The binder covers a mostly helical surface of 2,4-dihydroxyhept-2-ene-1,7-dioic acid aldolase from Gammaproteobacteria. Two helical segments present basic, polar and hydrophobic side chains, and an adjoining loop and strand add an acidic edge.

Target sequence: MADCSAVIATSNGLGYLKKLCIHFAQKVEADWQDHSGYVQFAMGRCELSATDGQLAVRCRADNDHDLQLVADTVKSHFDRFAVRDRLVLHWD

The binder is an antibody Fv with this starting sequence: VH: QVQLVQSGAEVKKPGSSVKVSCKASGGNFSEDLIHWVRQAPGQGLEWIGRITTLMDKANYNQKFKGRATITADKSTSTAYMELSSLRSEDTAVYYCARLVFIGPDIEIYWGQGTLVTVSS VL: QIQLTQSPSSLSASVGDRVTITCSASSSVDYVHWYQQKPGKAPKAWIYYTDRLESGVPSRFSGSGSGTDYTLTISSLQPEDFATYYCQQLGTKTSTFGGGTKVEIK

Folding the sequences together gives this model.
């Protein structure tokens, strides 16, 4: 099991969490409740949580190759959604 | 080229059922989201439900649960919406709409619509 | 279930006018999509994710909003813009449409 994580400083963490979950739920199993959400990809899983001032993102997969696929997909979508706030997701 | 072609108009009696088809061409049907939406004469759009073709999983507007069934056949690239226990207020044009994902962006294509008339 | 209320339900405007249409949600949503529909035709996707124009949509259209309040604005109305506009919200499993706003020739 491989994983990676990121923390993004933003006052709109819950907004981005919802946008990601709602977007992916149109294609795969994904949902959110309160301040937490998840996206279940075929090759791995992404979990999100929002607290005051930040969004935390954690991806996991069975191996490094699948982890890279999940992580790249989540990053490309977050970065596109966050263009107006000039935010970019950087994995730790 | 993405295209959606729906089955032809139907006239139905109250209490019967109707099954509308929506055949997709172009793109990759097995990875798309298909919505069903209706529009009664002179009225606005009403969401019925959707199917995620990859998961073969449907979700419905609560108003239609128990009466609507949405399915897909990947071998023919065709989605179906069946509505049972028809009433006169079910008279409407029924549309399918296909969401095609281009990364985080989407393109939405609509079928031509199917008029279903329920006459008492 | 989230309800979307569009205002006004109809409006009359002249070519060249600035037009603003609103979409108000009964509870907070993350974004809305907008559709244009002309009589006898299927709706067309117009604006997605609140403020992103679909391909081929003229730059005189814009969208904005957050939370419960969203707008579609036409900066200078053209003859081809007379239509009914619908907003849509999506959750992870379900969706709703607003009641529509008809833009008519004055």
């Amino acid at each position: 099991m491989a994983d990676c994580s990121a923390v993004i400083a933003t006052s709109n963490g819950l907004g981005y969490l919802k946008k990601l979950c709602i977007h992916f739920a149109q294609k795969v199993e994904a949902d959110w409740q309160d301040h937490s959400g998840y996206v279940q990809f075929a090759m791995g899983r992404c979990e999100l949580s929002a607290t005051d001032g930040q969004l935390a993102v954690r991806c996991r997969a069975d191996n490094d190759h699948d982890l890279q696929l999940v992580a790249d997909t989540v990053k490309s979508h977050f970065d596109r959604f966050a263009v107006r706030d000039r935010l970019v997701l950087h994995w730790d | 080229q993405v295209q959606l072609v729906q089955s032809g108009a139907e006239v139905k009696k109250p209490g019967s059922s109707v099954k509308v088809s929506c055949k997709a061409s172009g793109g990759n049907f097995s990875e798309d989201l298909i919505h069903w939406v209706r529009q009664a004469p002179g009225q606005g759009l009403e969401w019925i439900g959707r199917i995620t073709t990859l998961m073969d999983k449907a979700n419905y507007n609560q108003k239609f649960k128990g009466r609507a069934t949405i399915t897909a056949d990947k071998s023919t690239s065709t989605a179906y919406m069946e509505l049972s226990s028809l009433r006169s207020e079910d008279t409407a044009v029924y549309y399918c709409a296909r969401l095609v994902f281009i990364g985080p962006d989407i393109e939405i294509y609509w079928g031509q619509g199917t008029l279903v008339t329920v006459s008492s | 279930q989230i309800q979307l209320t569009q205002s006004p339900s109809s409006l009359s405007a002249s070519v060249g006018d600035r037009v603003t249409i609103t979409c108000s949600a009964s509870s907070s949503v993350d974004y809305v999509h907008w559709y244009q529909q002309k009589p006898g035709k299927a709706p067309k996707a117009w604006i997605y994710y609140t403020d992103r124009l679909e391909s081929g949509v003229p730059s005189r259209f814009s969208g904005s909003g957050s939370g419960t309040d969203y707008t579609l604005t036409i900066s200078s109305l053209q003859p081809e813009d007379f239509a009914t506009y619908y907003c849509q919200q999506l959750g992870t499993k379900t969706s709703t449409f607003g009641g529509g706003t008809k833009v008519e020739i004055k």

All structures and binding effects described here are computed, not measured. Numbering is sequential along each chain. Binder residues are marked heavy-chain or light-chain, and all others belong to the target. Each variant is built on and compared with the reference, the best design so far.

## Variant 1: light-chain Y49T

Light-chain Y49T, in CDR-L2, leaves predicted binding about the same. The tyrosine hydrogen-bonds to target H23 and rests against H23 and F81. Threonine keeps only the F81 contact, a loss that new heavy-chain contacts may offset. The starting design remains the reference.

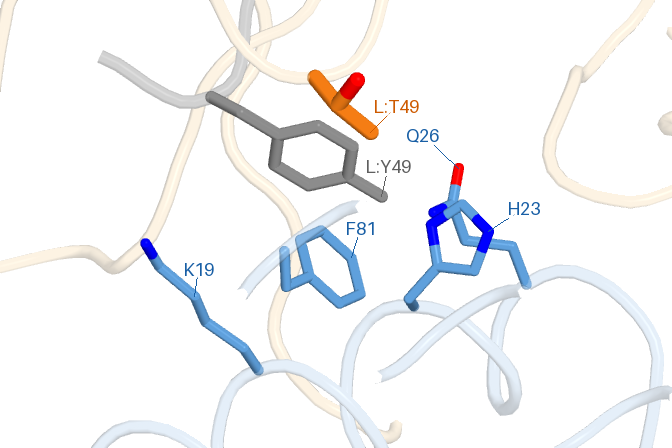
Light-chain Y49T with target K19, H23, Q26 and F81, showing the old side chain in gray, the new one in orange and target residues in blue. Dashes in these pictures mark polar contacts in a single prediction; the text goes by what most predictions agree on, which may be fewer bonds.

## Variant 2: light-chain T92I

The predicted effect of light-chain T92I, in CDR-L3, is neutral. Isoleucine gives up the hydrogen bond to target D31, still touches I22, A25 and D31, and adds C21, A30 and W32. Broader packing plausibly balances the lost bond. Threonine stays.

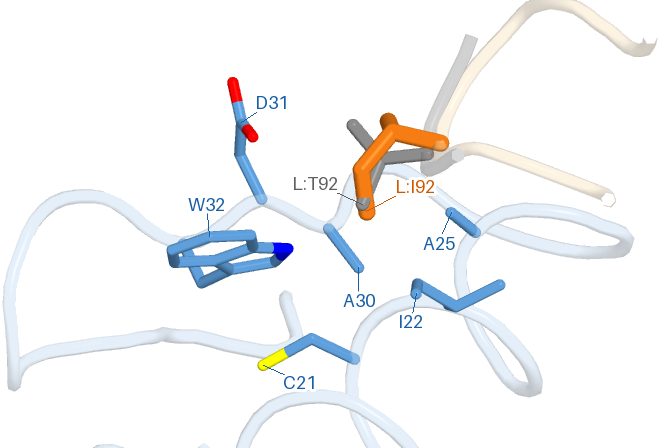
Light-chain T92I with target C21, I22, A25, A30, D31 and W32.

## Variant 3: heavy-chain L33S

With heavy-chain L33S, in CDR-H1, predicted binding is much stronger. Leucine simply lies against target Q26, whereas serine also hydrogen-bonds to it. Heavy-chain H35 and R50 gain hydrogen bonds to Q26 too, and heavy-chain L99 packs against it. A small hydroxyl side chain appears to let polar partners gather around the glutamine amide, outweighing a few contacts lost elsewhere. This variant becomes the reference.

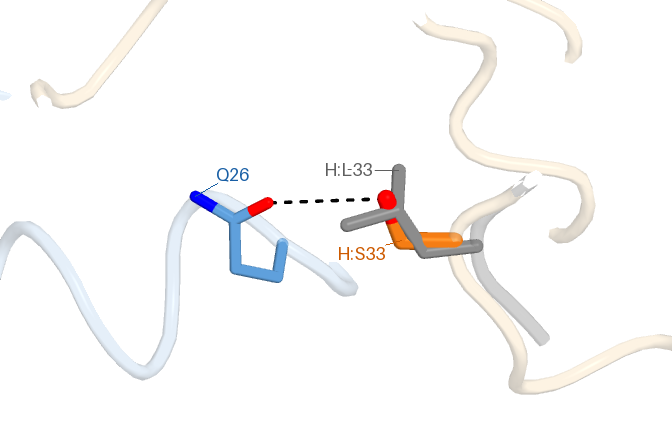
Heavy-chain L33S with target Q26.

## Variant 4: light-chain L90I

Light-chain L90I, in CDR-L3, underperforms in silico. Leucine fits against target I22 and Q26, while isoleucine only grazes them, and Q26 also loses two heavy-chain partners. Because the side chains are isomers, the position of the branch probably matters more than size. Leucine is retained.

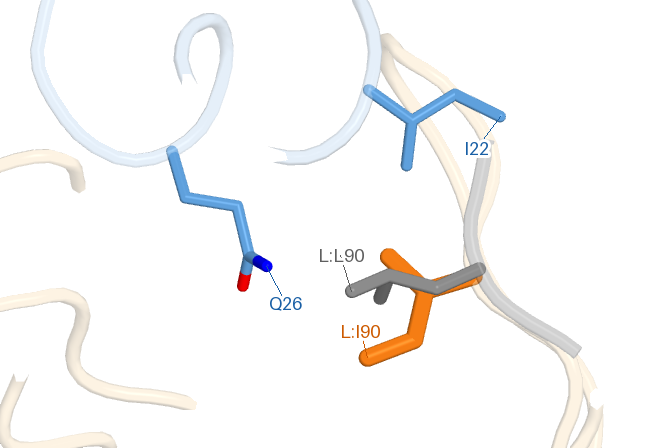
Light-chain L90I with target I22 and Q26.

## Variant 5: heavy-chain M55W

Predicted affinity decreases with heavy-chain M55W, in CDR-H2. Both side chains contact target V28, and the small shifts elsewhere do not explain the result. The bulky indole may be harder to accommodate beside this loop. Methionine stays.

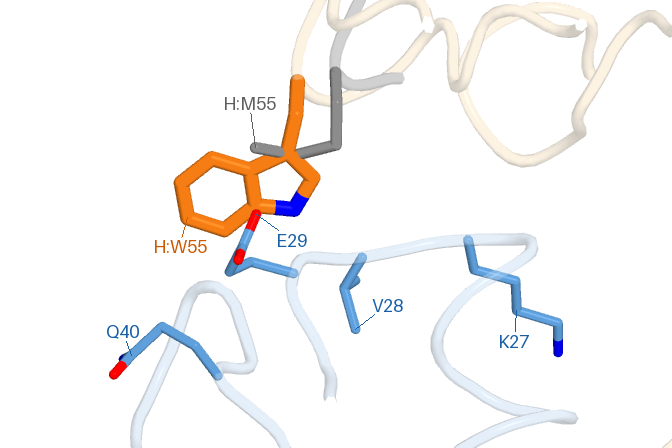
Heavy-chain M55W with target K27, V28, E29 and Q40.

## Variant 6: light-chain G91I

Light-chain G91I, in CDR-L3, is a far poorer predicted binder. The glycine backbone hydrogen-bonds to target Q26; isoleucine loses that bond and makes only marginal contact with I22. A branched hydrophobic residue may strain the loop while offering little in return. The replacement is dropped.

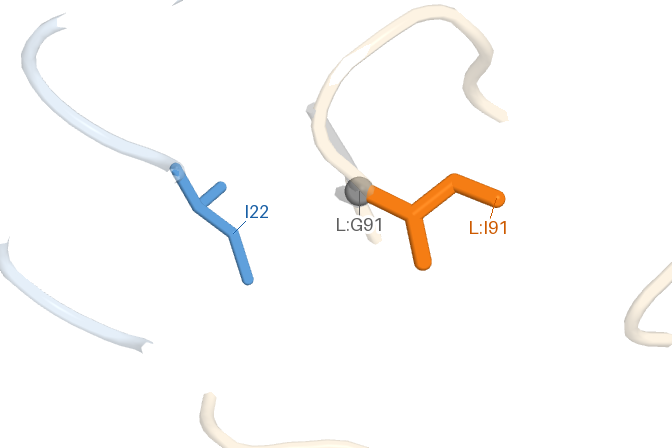
Light-chain G91I with target I22.

## Variant 7: heavy-chain R50H

Heavy-chain R50H, in CDR-H2, performs about as well as the reference in silico. Histidine preserves the hydrogen bond that arginine makes to target Q26, suggesting that arginine's length and charge are dispensable here. The reference is unchanged.

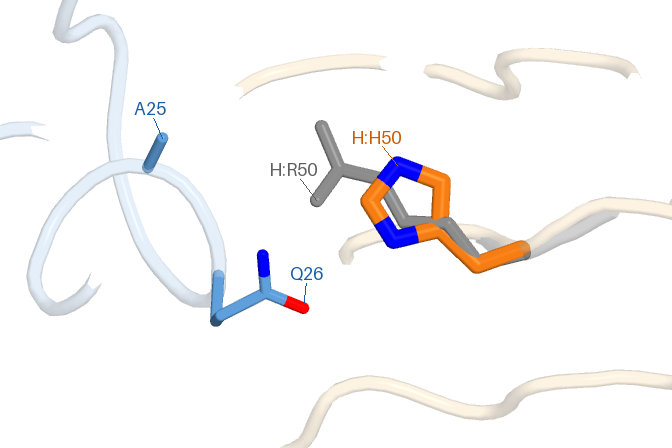
Heavy-chain R50H with target A25 and Q26.

## Variant 8: heavy-chain D105W

Predicted affinity holds steady with heavy-chain D105W, in CDR-H3. A salt bridge to target R80 gives way to packing against F81. Light-chain Y49 loses several contacts, while heavy-chain E31 gains a salt bridge to target K27. These exchanges seem to cancel, and aspartate is kept.

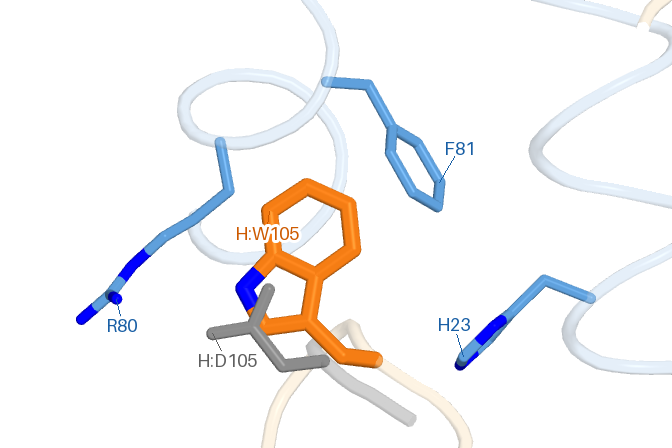
Heavy-chain D105W with target H23, R80 and F81.

## Variant 9: light-chain D30L

Light-chain D30L, in CDR-L1, makes little difference to predicted binding. Aspartate touches target G15 and K18, whereas leucine lies against K18 and K19. Neither forms a salt bridge, so one set of packing contacts apparently substitutes for another. Leucine is not carried forward.

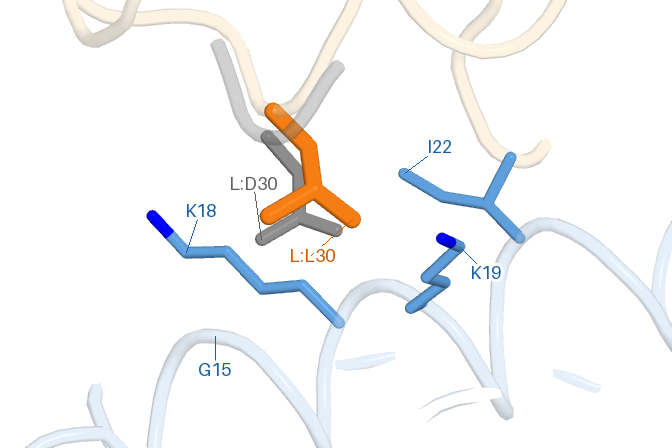
Light-chain D30L with target G15, K18, K19 and I22.

## Variant 10: light-chain T92W

The predicted effect of light-chain T92W is strongly negative. In the reference, threonine nestles among target C21, I22, A25 and D31 and hydrogen-bonds to D31. The tryptophan variant cannot be placed reliably on the target, so its contacts are unknown, although the ring may simply be too large. It is set aside.

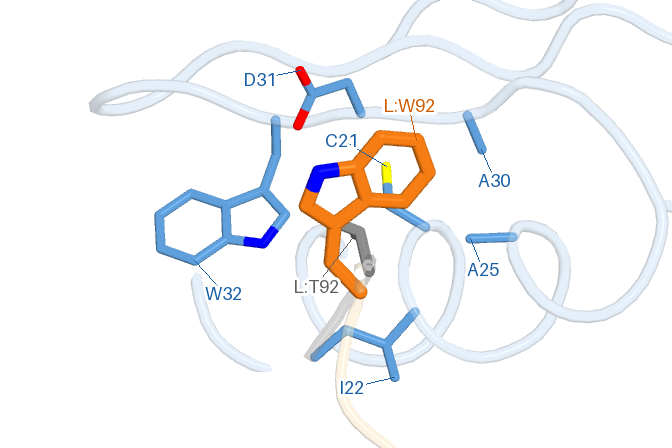
Light-chain T92W with target C21, I22, A25, A30, D31 and W32.

## Variant 11: light-chain T92Q

With light-chain T92Q, predicted binding is much weaker. Glutamine keeps the contact with target I22 and hydrogen-bonds to W32, but loses C21, A25 and D31. Given the isoleucine and tryptophan results, this site seems to prefer a compact, beta-branched side chain. Threonine again stays.

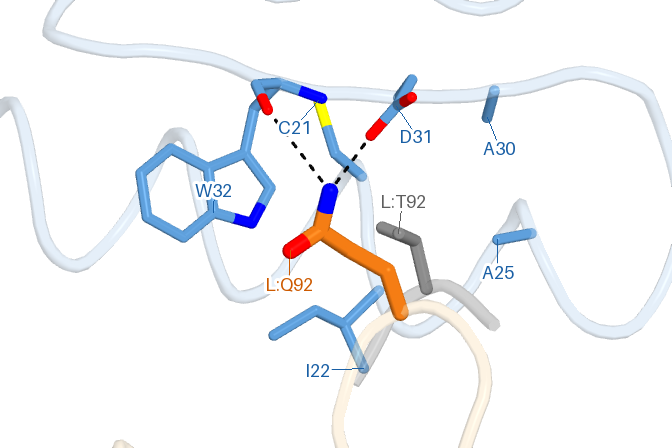
Light-chain T92Q with target C21, I22, A25, A30, D31 and W32.

## Variant 12: light-chain D30E

Light-chain D30E outperforms the reference in silico. Where aspartate only touches target G15 and K18, glutamate extends along K18, K19 and I22 and forms a salt bridge with K18. Since leucine brings no gain, the benefit probably comes from a negative charge with one more methylene of reach. This variant becomes the reference, retaining heavy-chain L33S.

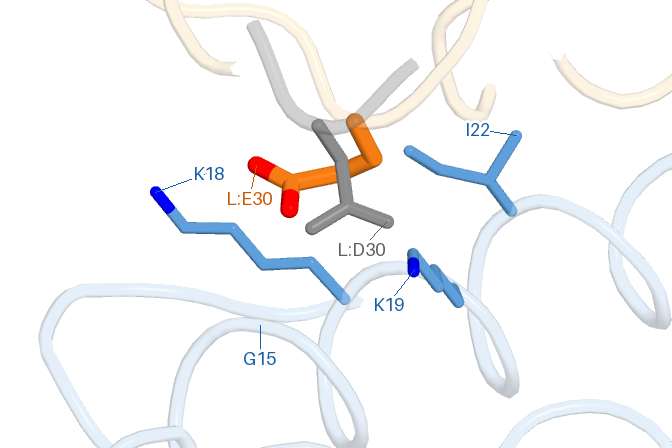
Light-chain D30E with target G15, K18, K19 and I22.

## Variant 13: heavy-chain R50L

Heavy-chain R50L is a comparable predicted binder. Arginine hydrogen-bonds to target Q26 and the A25 backbone, while leucine scarcely reaches Q26. A hydrogen bond from heavy-chain S33 to Q26 reappears in this model and may compensate. Arginine is retained, though it again seems nonessential.

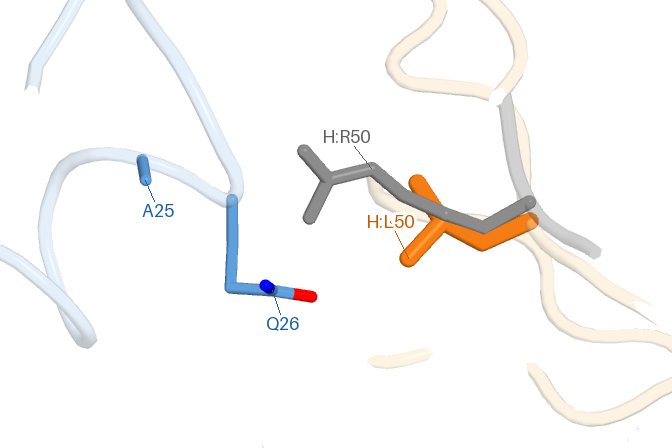
Heavy-chain R50L with target A25 and Q26.

## Variant 14: heavy-chain T52Y

Predicted binding is essentially unchanged by heavy-chain T52Y, in CDR-H2. Threonine contacts target Q26. Tyrosine instead spreads over A25, K27, V28 and E29 and hydrogen-bonds to the backbones of A25 and V28. Neighboring binder residues lose contacts with Q26 and V28, which may cancel the gain. The reference stands.

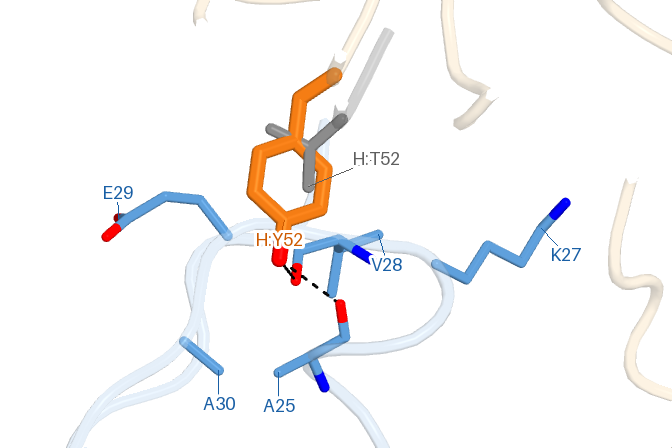
Heavy-chain T52Y with target A25, K27, V28, E29 and A30, with the old binder superposed on the new pose.

## Variant 15: light-chain G91D

Light-chain G91D has a neutral predicted effect. The backbone hydrogen bond to target Q26 disappears, but aspartate forms one to W32. Glycine is therefore not required, and aspartate may escape isoleucine's penalty because it lacks beta-branching and finds a polar partner. Glycine remains in the reference.

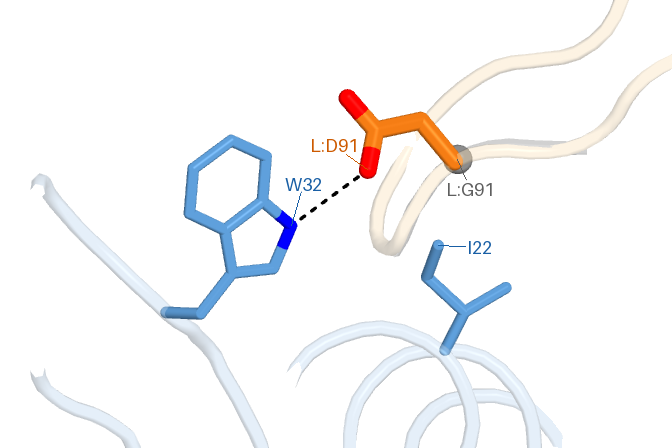
Light-chain G91D with target I22 and W32.

## Variant 16: heavy-chain M55H

Heavy-chain M55H roughly matches the reference in silico. Histidine rests against target V28 as methionine does, and no other contacts change. A small ring is thus tolerated, consistent with size being tryptophan's drawback. Methionine is kept.

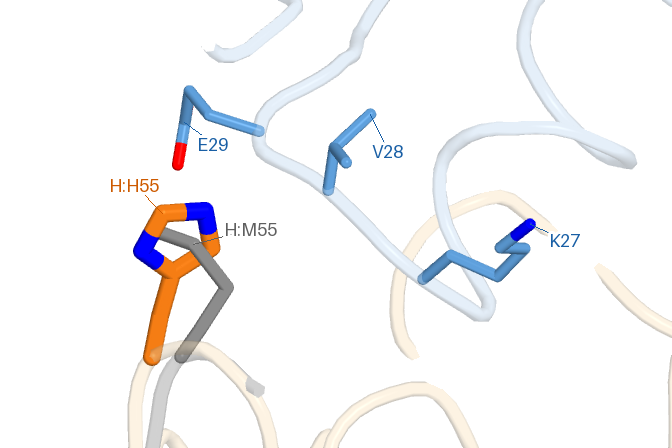
Heavy-chain M55H with target K27, V28 and E29.

## Variant 17: light-chain Y31L

Predicted affinity increases with light-chain Y31L, in CDR-L1. Tyrosine contacts only target I22 in the reference, whereas leucine meets K19, I22 and F81. Light-chain R52 also gains contact with F81, while losing its hydrogen bond to the R80 backbone. The smaller aliphatic side chain appears to fit better into the hydrophobic patch between the helices. The replacement is carried forward.

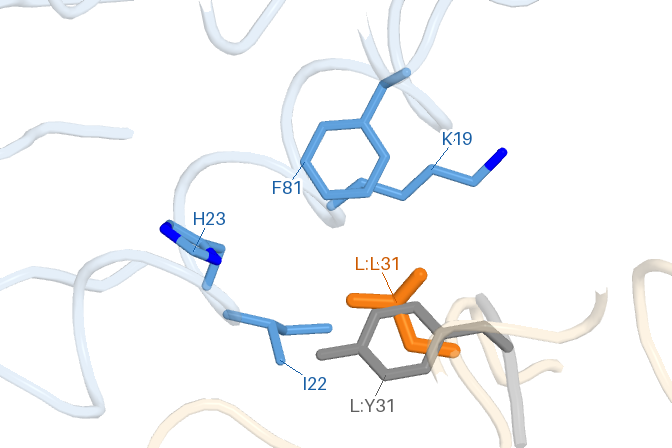
Light-chain Y31L with target K19, I22, H23 and F81.

## The final design and what the predictions favor

The best design combines heavy-chain L33S with light-chain D30E and Y31L. It is a far better predicted binder than the start, and its interface is modelled with confidence.

Final sequence: VH: QVQLVQSGAEVKKPGSSVKVSCKASGGNFSEDSIHWVRQAPGQGLEWIGRITTLMDKANYNQKFKGRATITADKSTSTAYMELSSLRSEDTAVYYCARLVFIGPDIEIYWGQGTLVTVSS VL: QIQLTQSPSSLSASVGDRVTITCSASSSVELVHWYQQKPGKAPKAWIYYTDRLESGVPSRFSGSGSGTDYTLTISSLQPEDFATYYCQQLGTKTSTFGGGTKVEIK

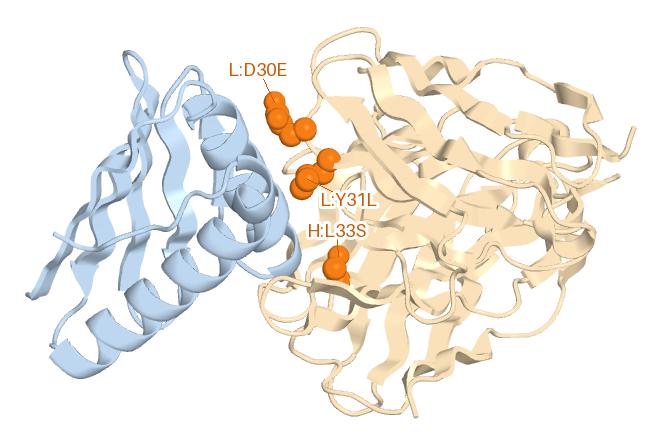
The final complex, with the target in pale blue, the binder in pale orange and side chains that differ from the start as orange spheres.

The predictions favor a small polar residue at heavy-chain 33, facing target Q26. Serine gives the largest gain, although the final model shows packing there without the hydrogen bond, so its size may matter as much as its hydroxyl. They also favor an acidic side chain at light-chain 30 long enough to pair with target K18, leucine at light-chain 31 to span I22 and F81, and leucine at light-chain 90 against I22. Light-chain 92 does best with compact threonine or isoleucine beside target A25 and D31.

Around these positions, heavy-chain F101 covers target H23, Q26 and K27, and heavy-chain G103 and P104 meet H77. Salt bridges join heavy-chain K57 and light-chain K93 to target E29 and D31, and heavy-chain D105 and light-chain D51 to target R80 and R84. Of this group only heavy-chain 105 is varied, and like heavy-chain 50 and 52 and light-chain 49, it tolerates replacement without predicted gain.

The predictions disfavor tryptophan at heavy-chain 55, isoleucine at light-chain 90 and, most strongly, isoleucine at light-chain 91 and tryptophan or glutamine at light-chain 92. On this surface, they reward side chains whose size and reach match the site, and additional contacts alone do not ensure stronger predicted binding.